# A nanobody against a Bacteroidota HAD family phosphatase

The target was a HAD family phosphatase from Bacteroidota, possibly one domain of a larger protein.

Target sequence: MYRELYRPHLALIQGLGGFLRQADQSGVLMAIGSAATNFNIDFVLDNLDIRSYFNAIVGAEDVIESKPDPEVFLKGAGLLGVEPESCVVFEDVPKGAEAALNAGMSAIIVTTTHMEEEFANYPNVLFFISDYTDPRLAELF

Starting nanobody: EVQLVESGGGLVQTGDSLRLSCAASGSKEKFYVEAWFRQAPGKQRELVARVEDDEGMLYADFAKVRFTISRDTAKQTVYLQMSSLRPEDTAVYYCAVGTIFRVYWGQGTQVTVSS

Computed backbone of the complex, before any changes:
């Protein structure tokens, strides 16, 4: 029961597997920056079989400050060895978009739980996607 | 880098209209979002309106009826048409442009609405 609840919700984001595959083939470095515990992050990545795409994982135990503090994303960029302005953050909540702004990073919002108006004050939000099949994502490669 | 220059501000009376312009120059980065923000004395900066690359538009509640954002891609200029101005619209108005690399800001243009 518990596993099915996690897997069905994440699997409903269409196109994630294809997007991750395209990013990997293009040489794009990818990291997880999440407020979730490392146990929960590991559970999701392993159940979706996508762990190998990520070069770094930053979870709740890896940071002192929570979003909208940029620590989680700056630590991710540091582990990847890239500058913040080379990073695009995928988020679905306003505090995450704010954290990306504070990190000097652009953001793309996945519209799963929040309305677009909730992101109005974050000019680093480039556009909104309903899933990972959006053709604008090709511009990232 | 991109440079943004706002113009069109000034002193006007309640009920007047103004058109603000923001001209972009410099490097040829793709603009994903172009926006107007404003900041009144002692207040936090707030969105007025934004337009996305796909022409999607978002207005703050106070702006939905009275203000219109538009752009001229050939001139690399974004506009804010303000109508039925009120004293509470008095603020410094800032242009902002979001690119994949960073947000660029103009220096602002003062709008003062007298009663």
């Amino acid at each position: 029961m518990y596993r099915e609840l996690y897997r069905p919700h994440l699997a409903l984001i269409q196109g994630l597997g294809g997007f991750l595959r395209q990013a990997d083939q293009s040489g794009v470095l990818m990291a997880i920056g999440s407020a979730a515990t490392n146990f929960n992050i590991d559970f999701v990545l392993d159940n979706l079989d996508i762990r190998s795409y990520f070069n770094a994982i930053v979870g709740a135990e890896d940071v002192i400050e929570s979003k909208p503090d940029p620590e989680v994303f700056l630590k991710g960029a540091g582990l990847l060895g890239v500058e913040p302005e080379s990073c695009v953050v995928f988020e679905d909540v306003p505090k995450g978009a704010e954290a990306a702004l504070n990190a000097g990073m652009s953001a793309i919002i996945v519209t799963t739980t929040h309305m677009e108006e909730e992101f109005a004050n974050y000019p680093n939000v480039l556009f909104f996607i309903s899933d990972y099949t959006d053709p604008r994502l090709a511009e990232l490669f | 880098e991109v440079q943004l220059v706002e113009s069109g501000g000034g002193l006007v009376q309640t009920g007047d209209s103004l058109r603000l312009s923001c001209a972009a120059s410099g490097s040829k980065e793709k603009f994903y979002v172009e926006a107007w923000f404003r900041q009144a004395p002692g207040k936090q900066r707030e969105l007025v309106a934004r337009v996305e690359d796909d022409e999607g538009m978002l207005y703050a509640d106070f702006a939905k009826v009275r203000f219109t954002i538009s752009r001229d891609t050939a001139k690399q200029t974004v506009y804010l048409q303000m109508s039925s101005l009120r004293p509470e619209d008095t603020a410094v108005y800032y242009c902002a442009v979001g690119t994949i690399f960073r947000v660029y800001w103009g220096q602002g243009t003062q709008v003062t609405v007298s009663s």

The site centred on a largely nonpolar target loop, A120 to F128. Around it lay the target's strand residues V88 and S106 and helices bearing the charged E85, E116, E117, R136 and E139.

Below, target residues are labelled as such and all others belong to the nanobody, which is numbered sequentially rather than by an antibody scheme. Every structure and outcome was computed, and nothing was measured. Each round edited the baseline, the best design up to that point.

## CDR3 and the basic residues of CDR1 and CDR2

Round 1 made V103F in CDR3, which came out behind in the prediction. Phenylalanine lay against target P123 and N124 just as valine had, while V33 gained contact with target L126 and F101 with target V88. These contacts did not explain the setback.

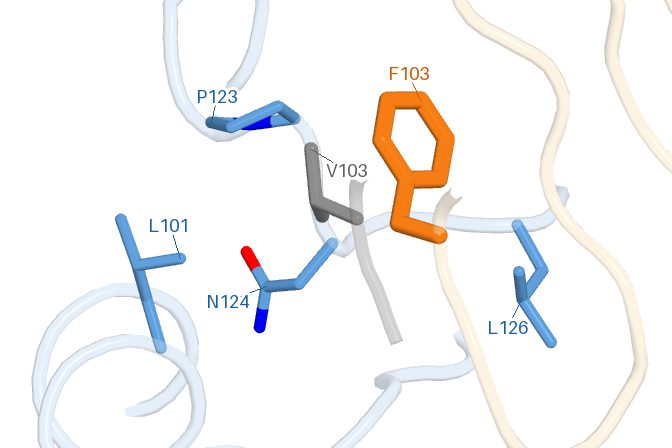
V103F near target P123, N124 and L126, with the old side chain gray, the new one orange and target residues blue. In every panel, a dashed line is a polar contact in that particular model; the text counts only contacts that most of the models share.

Round 2 combined R50V and L58M in CDR2, and the modelled interface deteriorated sharply. R50 had hydrogen-bonded to the backbone of target V125, and L58 had rested on target E117 and A120. The variant could not be placed reliably. Valine's side chain cannot donate a hydrogen bond, a plausible cause, although the methionine may have contributed.

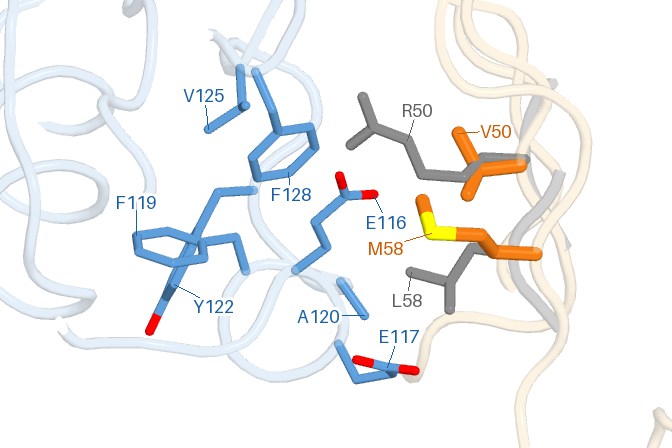
R50V and L58M laid onto the baseline pose, near target E117, A120 and V125.

With K30S in CDR1, in round 3, the modelled interaction became much weaker. K30 had formed a salt bridge with target E139, and without it no dependable pose emerged. Serine is short and uncharged, so this single edit suggested that the charge pair helped anchor the nanobody.

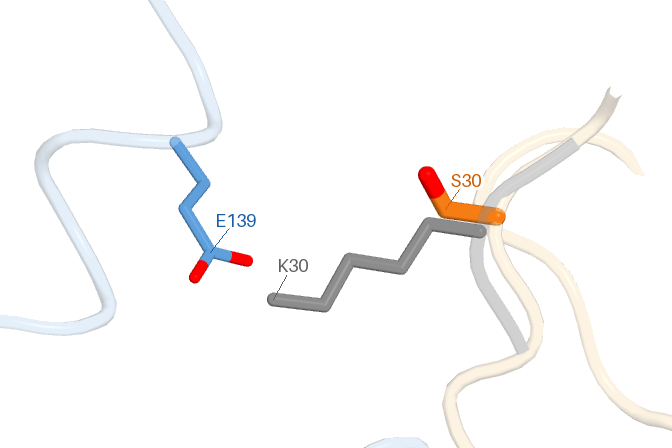
K30S beside target E139.

Round 4's CDR3 edits, I100V and V103R, were predicted to be strongly deleterious. I100 had packed against target V88 and L126, with a backbone hydrogen bond to target S106, and V103 had covered target P123 and N124. The new complex was uncertain. Either shortening one nonpolar side chain or putting a charge on the other could have loosened CDR3.

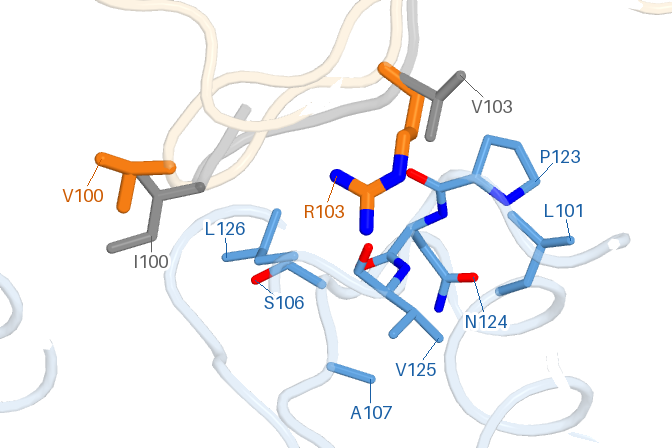
I100V and V103R laid onto the baseline pose, near target S106, P123, N124 and L126.

## The target's L126 to F128 stretch and its surroundings

Round 5 paired E52F in CDR2 with F101R in CDR3 and came out far ahead in the prediction. E52 had sat near the like charge of target E116, whereas F52 packed against target L126 and F128. Position 101 only grazed target E85 and G104 before and after. Trading repulsion for aromatic packing was the likelier explanation, though neither edit was tested alone. R50 lost its bond to target V125 and I100 its contact with target V88, yet both edits entered the baseline.

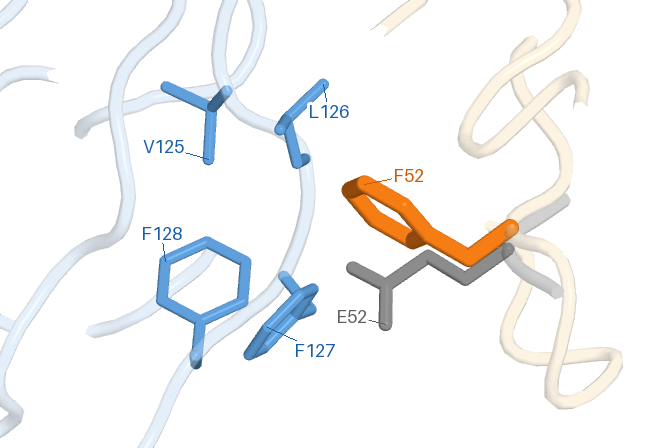
E52F beside target V125, L126, F127 and F128.

In round 6, Y32N in CDR1 and R102P in CDR3 greatly weakened the modelled interaction. Y32 had lain across target L126 and F127 and hydrogen-bonded to target E139, while R102 had hardly reached target E85. The variant found no convincing placement. Asparagine cannot replace a ring's broad surface, and proline may also have distorted CDR3.

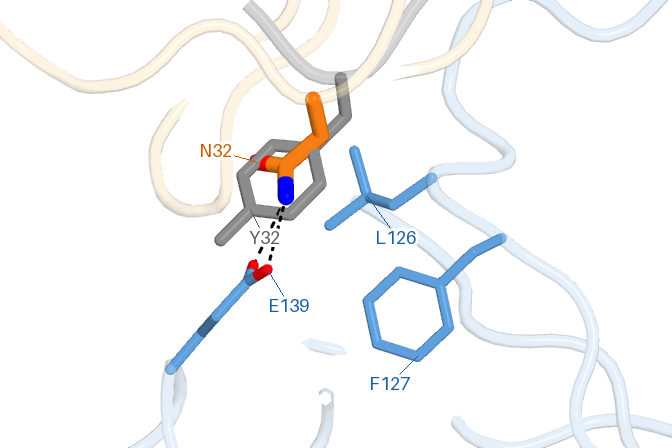
Y32N beside target L126, F127 and E139.

T99S in CDR3 fell behind the baseline in round 7's prediction. Both residues merely brushed target S106 and L126, so the contacts offered no explanation. Threonine's branched side chain may have helped shape the loop.

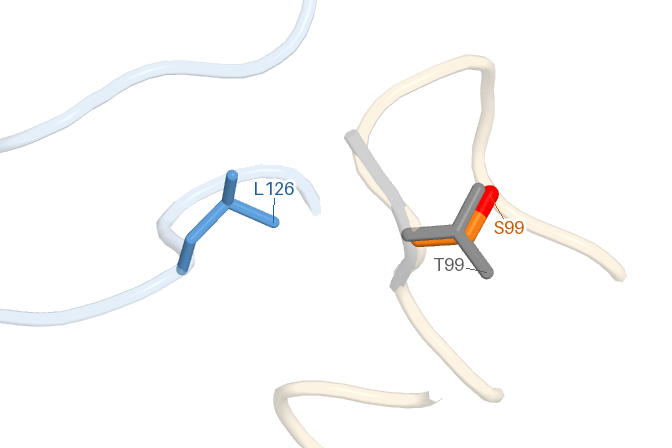
T99S beside target L126.

Round 8 introduced F52Y in CDR2 and R102E in CDR3, and the modelled interface deteriorated severely, leaving the pose in doubt. Tyrosine added a hydroxyl where F52 had met the nonpolar target L126 and F128, and glutamate put a negative charge where R102 had skirted target E85. Either could have been costly.

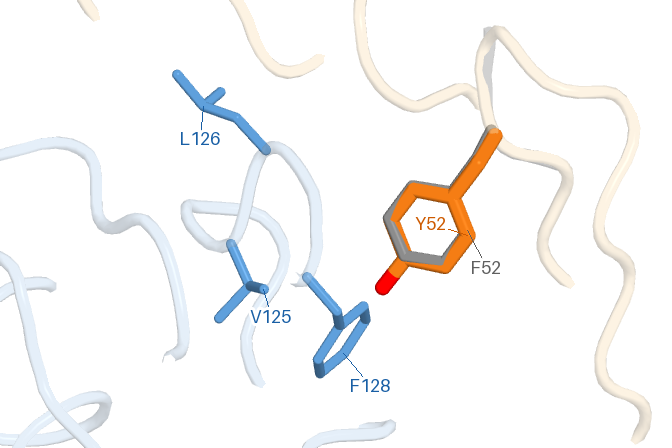
F52Y beside target V125, L126 and F128.

Round 9's edit, I100L in CDR3, was predicted to be beneficial. Leucine kept the backbone hydrogen bond to target S106 and added packing against target L126, which isoleucine no longer made in this baseline. The two residues are the same size, so the different branching probably fitted this surface better. I100L was carried forward.

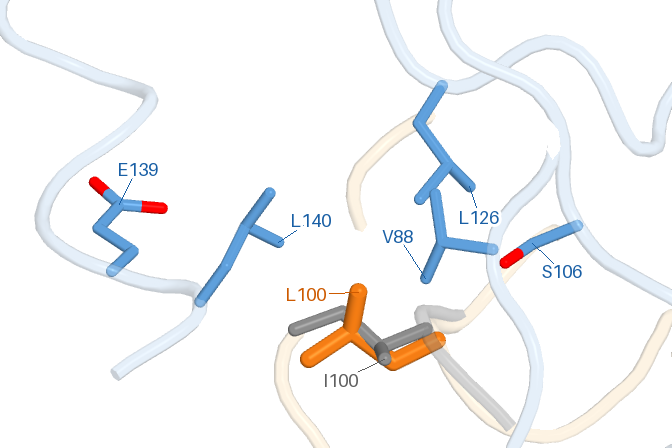
I100L near target V88, S106 and L126.

## The acidic rim and the central loop

D53R in CDR2, in round 10, was predicted to be neutral. D53 had made no consistent contact, whereas R53 formed a salt bridge with target E139. The cost of desolvating and ordering a long side chain may have offset that attraction. The baseline kept D53.

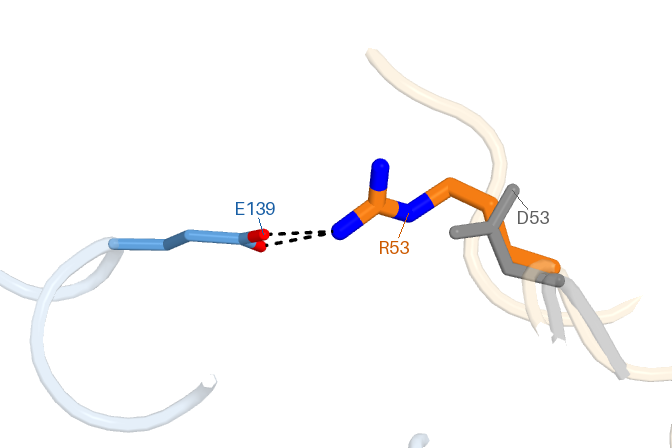
D53R beside target E139.

Round 11 placed G98E and V103E in CDR3 and came out far behind in the prediction. G98 had lain at the fringe of target P123 and L126, and V103 against target P123 and N124. No reliable complex formed in the model. Two added carboxylates probably suited this uncharged patch poorly, and position 98 may have lacked room for a side chain.

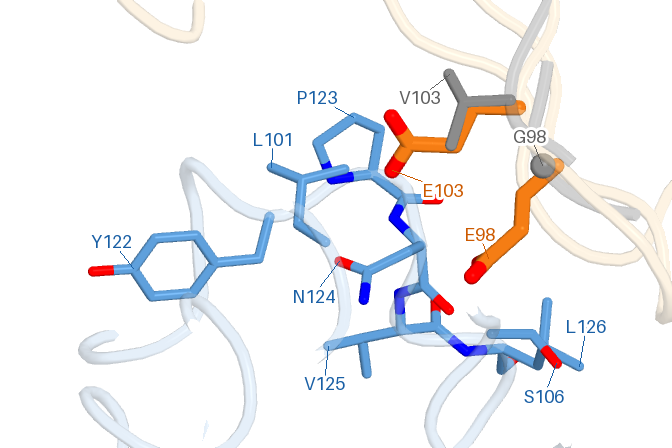
G98E and V103E laid onto the baseline pose, near target P123, N124 and L126.

After L58Y in CDR2 and T99V in CDR3, in round 12, the modelled interaction was much weaker. Y58 still packed against target E117 and A120, and position 99 stayed marginal. Elsewhere, R101 gained contact with target S86, but L100 left target L126 and R102 lost a salt bridge that this baseline made with target E85. This suggested a shift in CDR3, which could not be assigned to either edit.

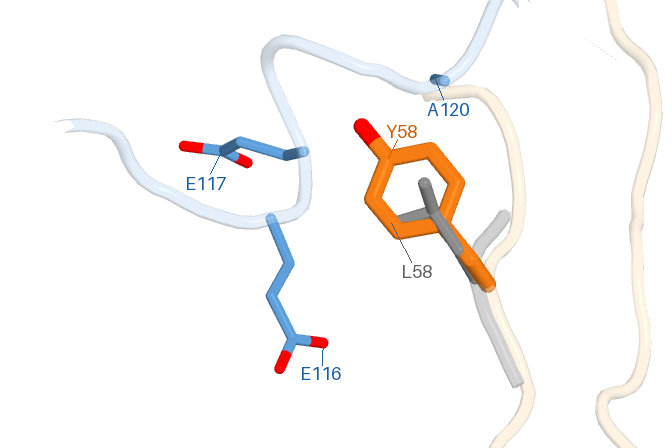
L58Y beside target E116, E117 and A120.

Round 13 brought Y32F in CDR1 and V103D in CDR3, a pair predicted to be highly deleterious. Phenylalanine kept the ring that had covered target L126 and F127 but lacked the hydroxyl that bonded to target E139. Aspartate put a charge where valine had met target P123 and N124. With no trustworthy pose or single-edit comparison, the effects could not be separated.

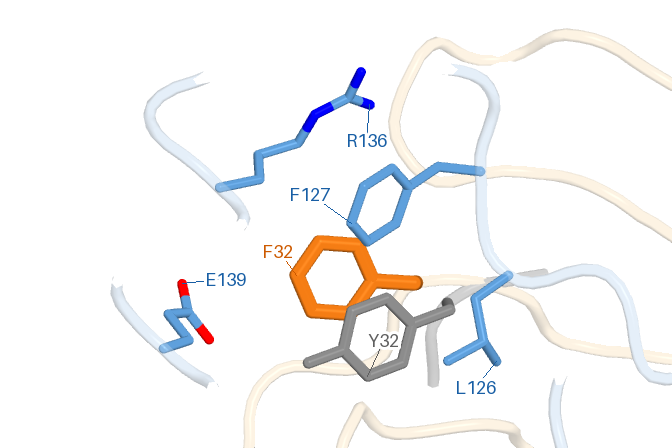
Y32F near target L126, F127, R136 and E139.

In round 14, R50Y in CDR2 and R101K in CDR3 made the modelled interface far worse, and the nanobody's position became uncertain. In this baseline, R50 had bonded to the backbone of target F119 and touched target A120, while R101 had a salt bridge with target E85. Lysine preserved the charge, so suspicion fell more on tyrosine, which lacks arginine's multiple hydrogen-bond donors.

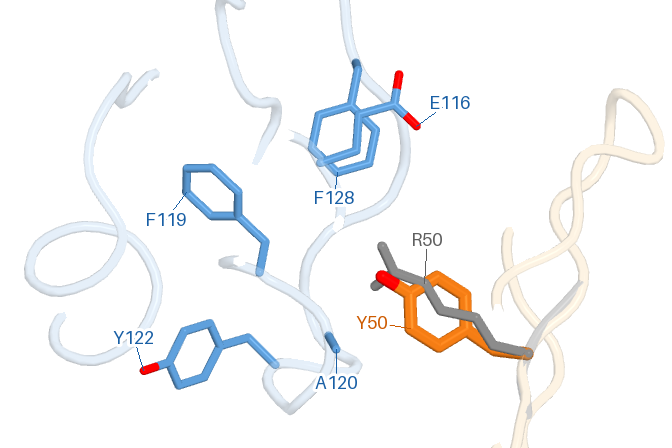
R50Y laid onto the baseline pose, near target F119, A120 and Y122.

## Around target P123 and L126

Round 15 made K28T and V33Y in CDR1, and the modelled interface improved. Position 28 had no lasting contact in either form. V33 had scarcely reached target P123 and V125, whereas Y33 packed against target P123 and L126 and hydrogen-bonded to that proline's backbone. R50 exchanged its bond to target F119 for bonds to the backbone of target A120, Y122 and V125. Meanwhile, Y32 lost its bond to target E139 and L100 its packing against target L126. Tyrosine's reach and hydroxyl plausibly drove the gain, though the edit was not isolated. Both edits joined the baseline.

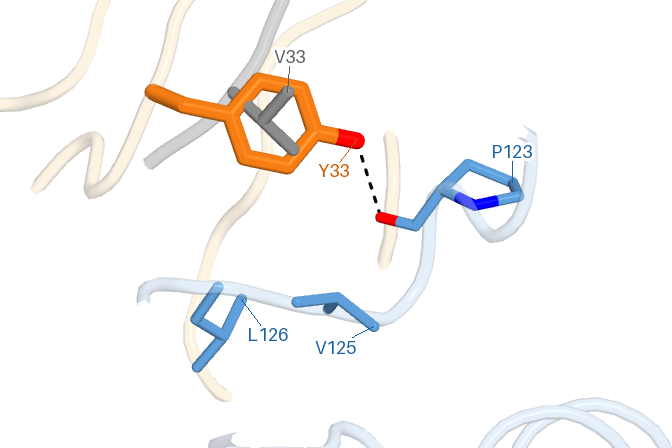
V33Y beside target P123, V125 and L126.

Y33W in CDR1 and F52Y in CDR2 left round 16 far behind in the prediction, without a credible pose. Tryptophan was bulkier and lacked tyrosine's hydroxyl for bonding to target P123. F52Y again added a polar group to a ring that now lay against target L126, F127 and F128. Either might have disrupted the fit.

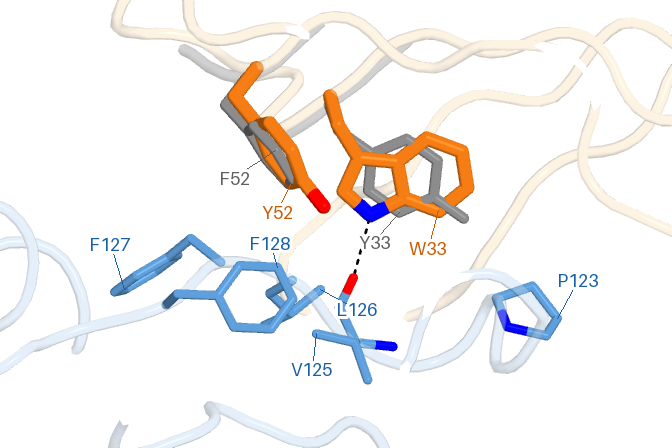
Y33W and F52Y near target P123, L126, F127 and F128.

Round 17 coupled F52Y with L100P in CDR3, and the modelled interaction weakened drastically, with no settled placement. L100 had packed against target V88 and made a backbone hydrogen bond to target S106. Proline restricts the backbone and has no amide hydrogen, so it could have broken both contacts, while F52Y may again have disturbed the nonpolar patch.

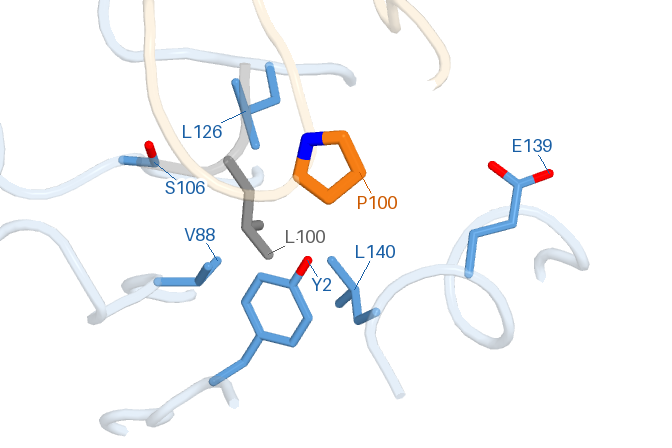
L100P near target V88, S106 and L126.

Round 18's G98Y and T99G in CDR3 were predicted to be severely deleterious. Both original residues had only skimmed target L126, and the variant's pose was unresolved, so contacts explained little. Adding bulk at one position and flexibility at the next may have reshaped the loop.

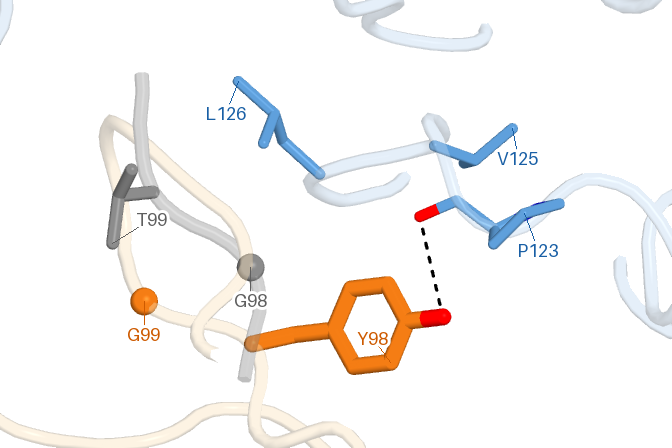
G98Y and T99G near target P123, V125 and L126.

## The whole interface

The best design came from round 15 and carried K28T, V33Y, E52F, I100L and F101R. It came out far ahead of the start in the prediction, with a confidently modelled interface.

Final nanobody: EVQLVESGGGLVQTGDSLRLSCAASGSTEKFYYEAWFRQAPGKQRELVARVFDDEGMLYADFAKVRFTISRDTAKQTVYLQMSSLRPEDTAVYYCAVGTLRRVYWGQGTQVTVSS

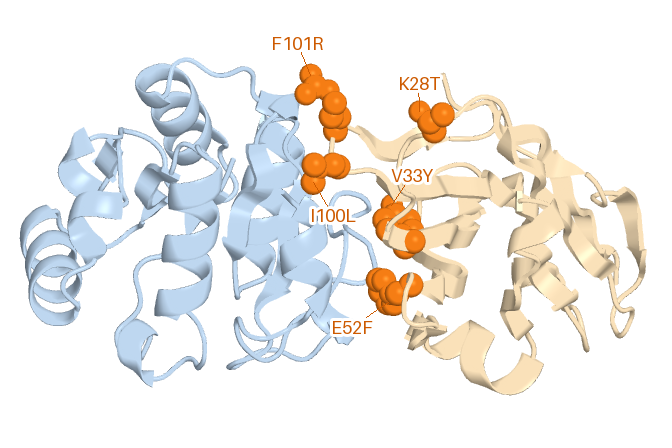
The final complex, with the target pale blue, the nanobody pale orange and side chains that differ from the start as orange spheres.

The predictions favored aromatic cover for the target's central loop: Y32 on target L126 and F127, Y33 on target P123 and L126, and F52 across target L126 to F128. Framework residues F37, L47 and W105, never edited, met the same loop. Aliphatic side chains were preferred at L58, L100 and V103. The favored polar contacts were K30 with target E139, R50 with the target loop's backbone, and the backbone of L100 with target S106. The untested D54 also paired with target R136, and R101 hydrogen-bonded to target S86.

Among single edits, the predictions disfavored K30S most, followed by T99S and V103F, and an extra salt bridge from position 53 brought no gain. On the less direct evidence of paired edits, they favored keeping Y32, R50 and G98, and avoiding glutamate or tyrosine at 52, charge at 103, and proline at 100 or 102.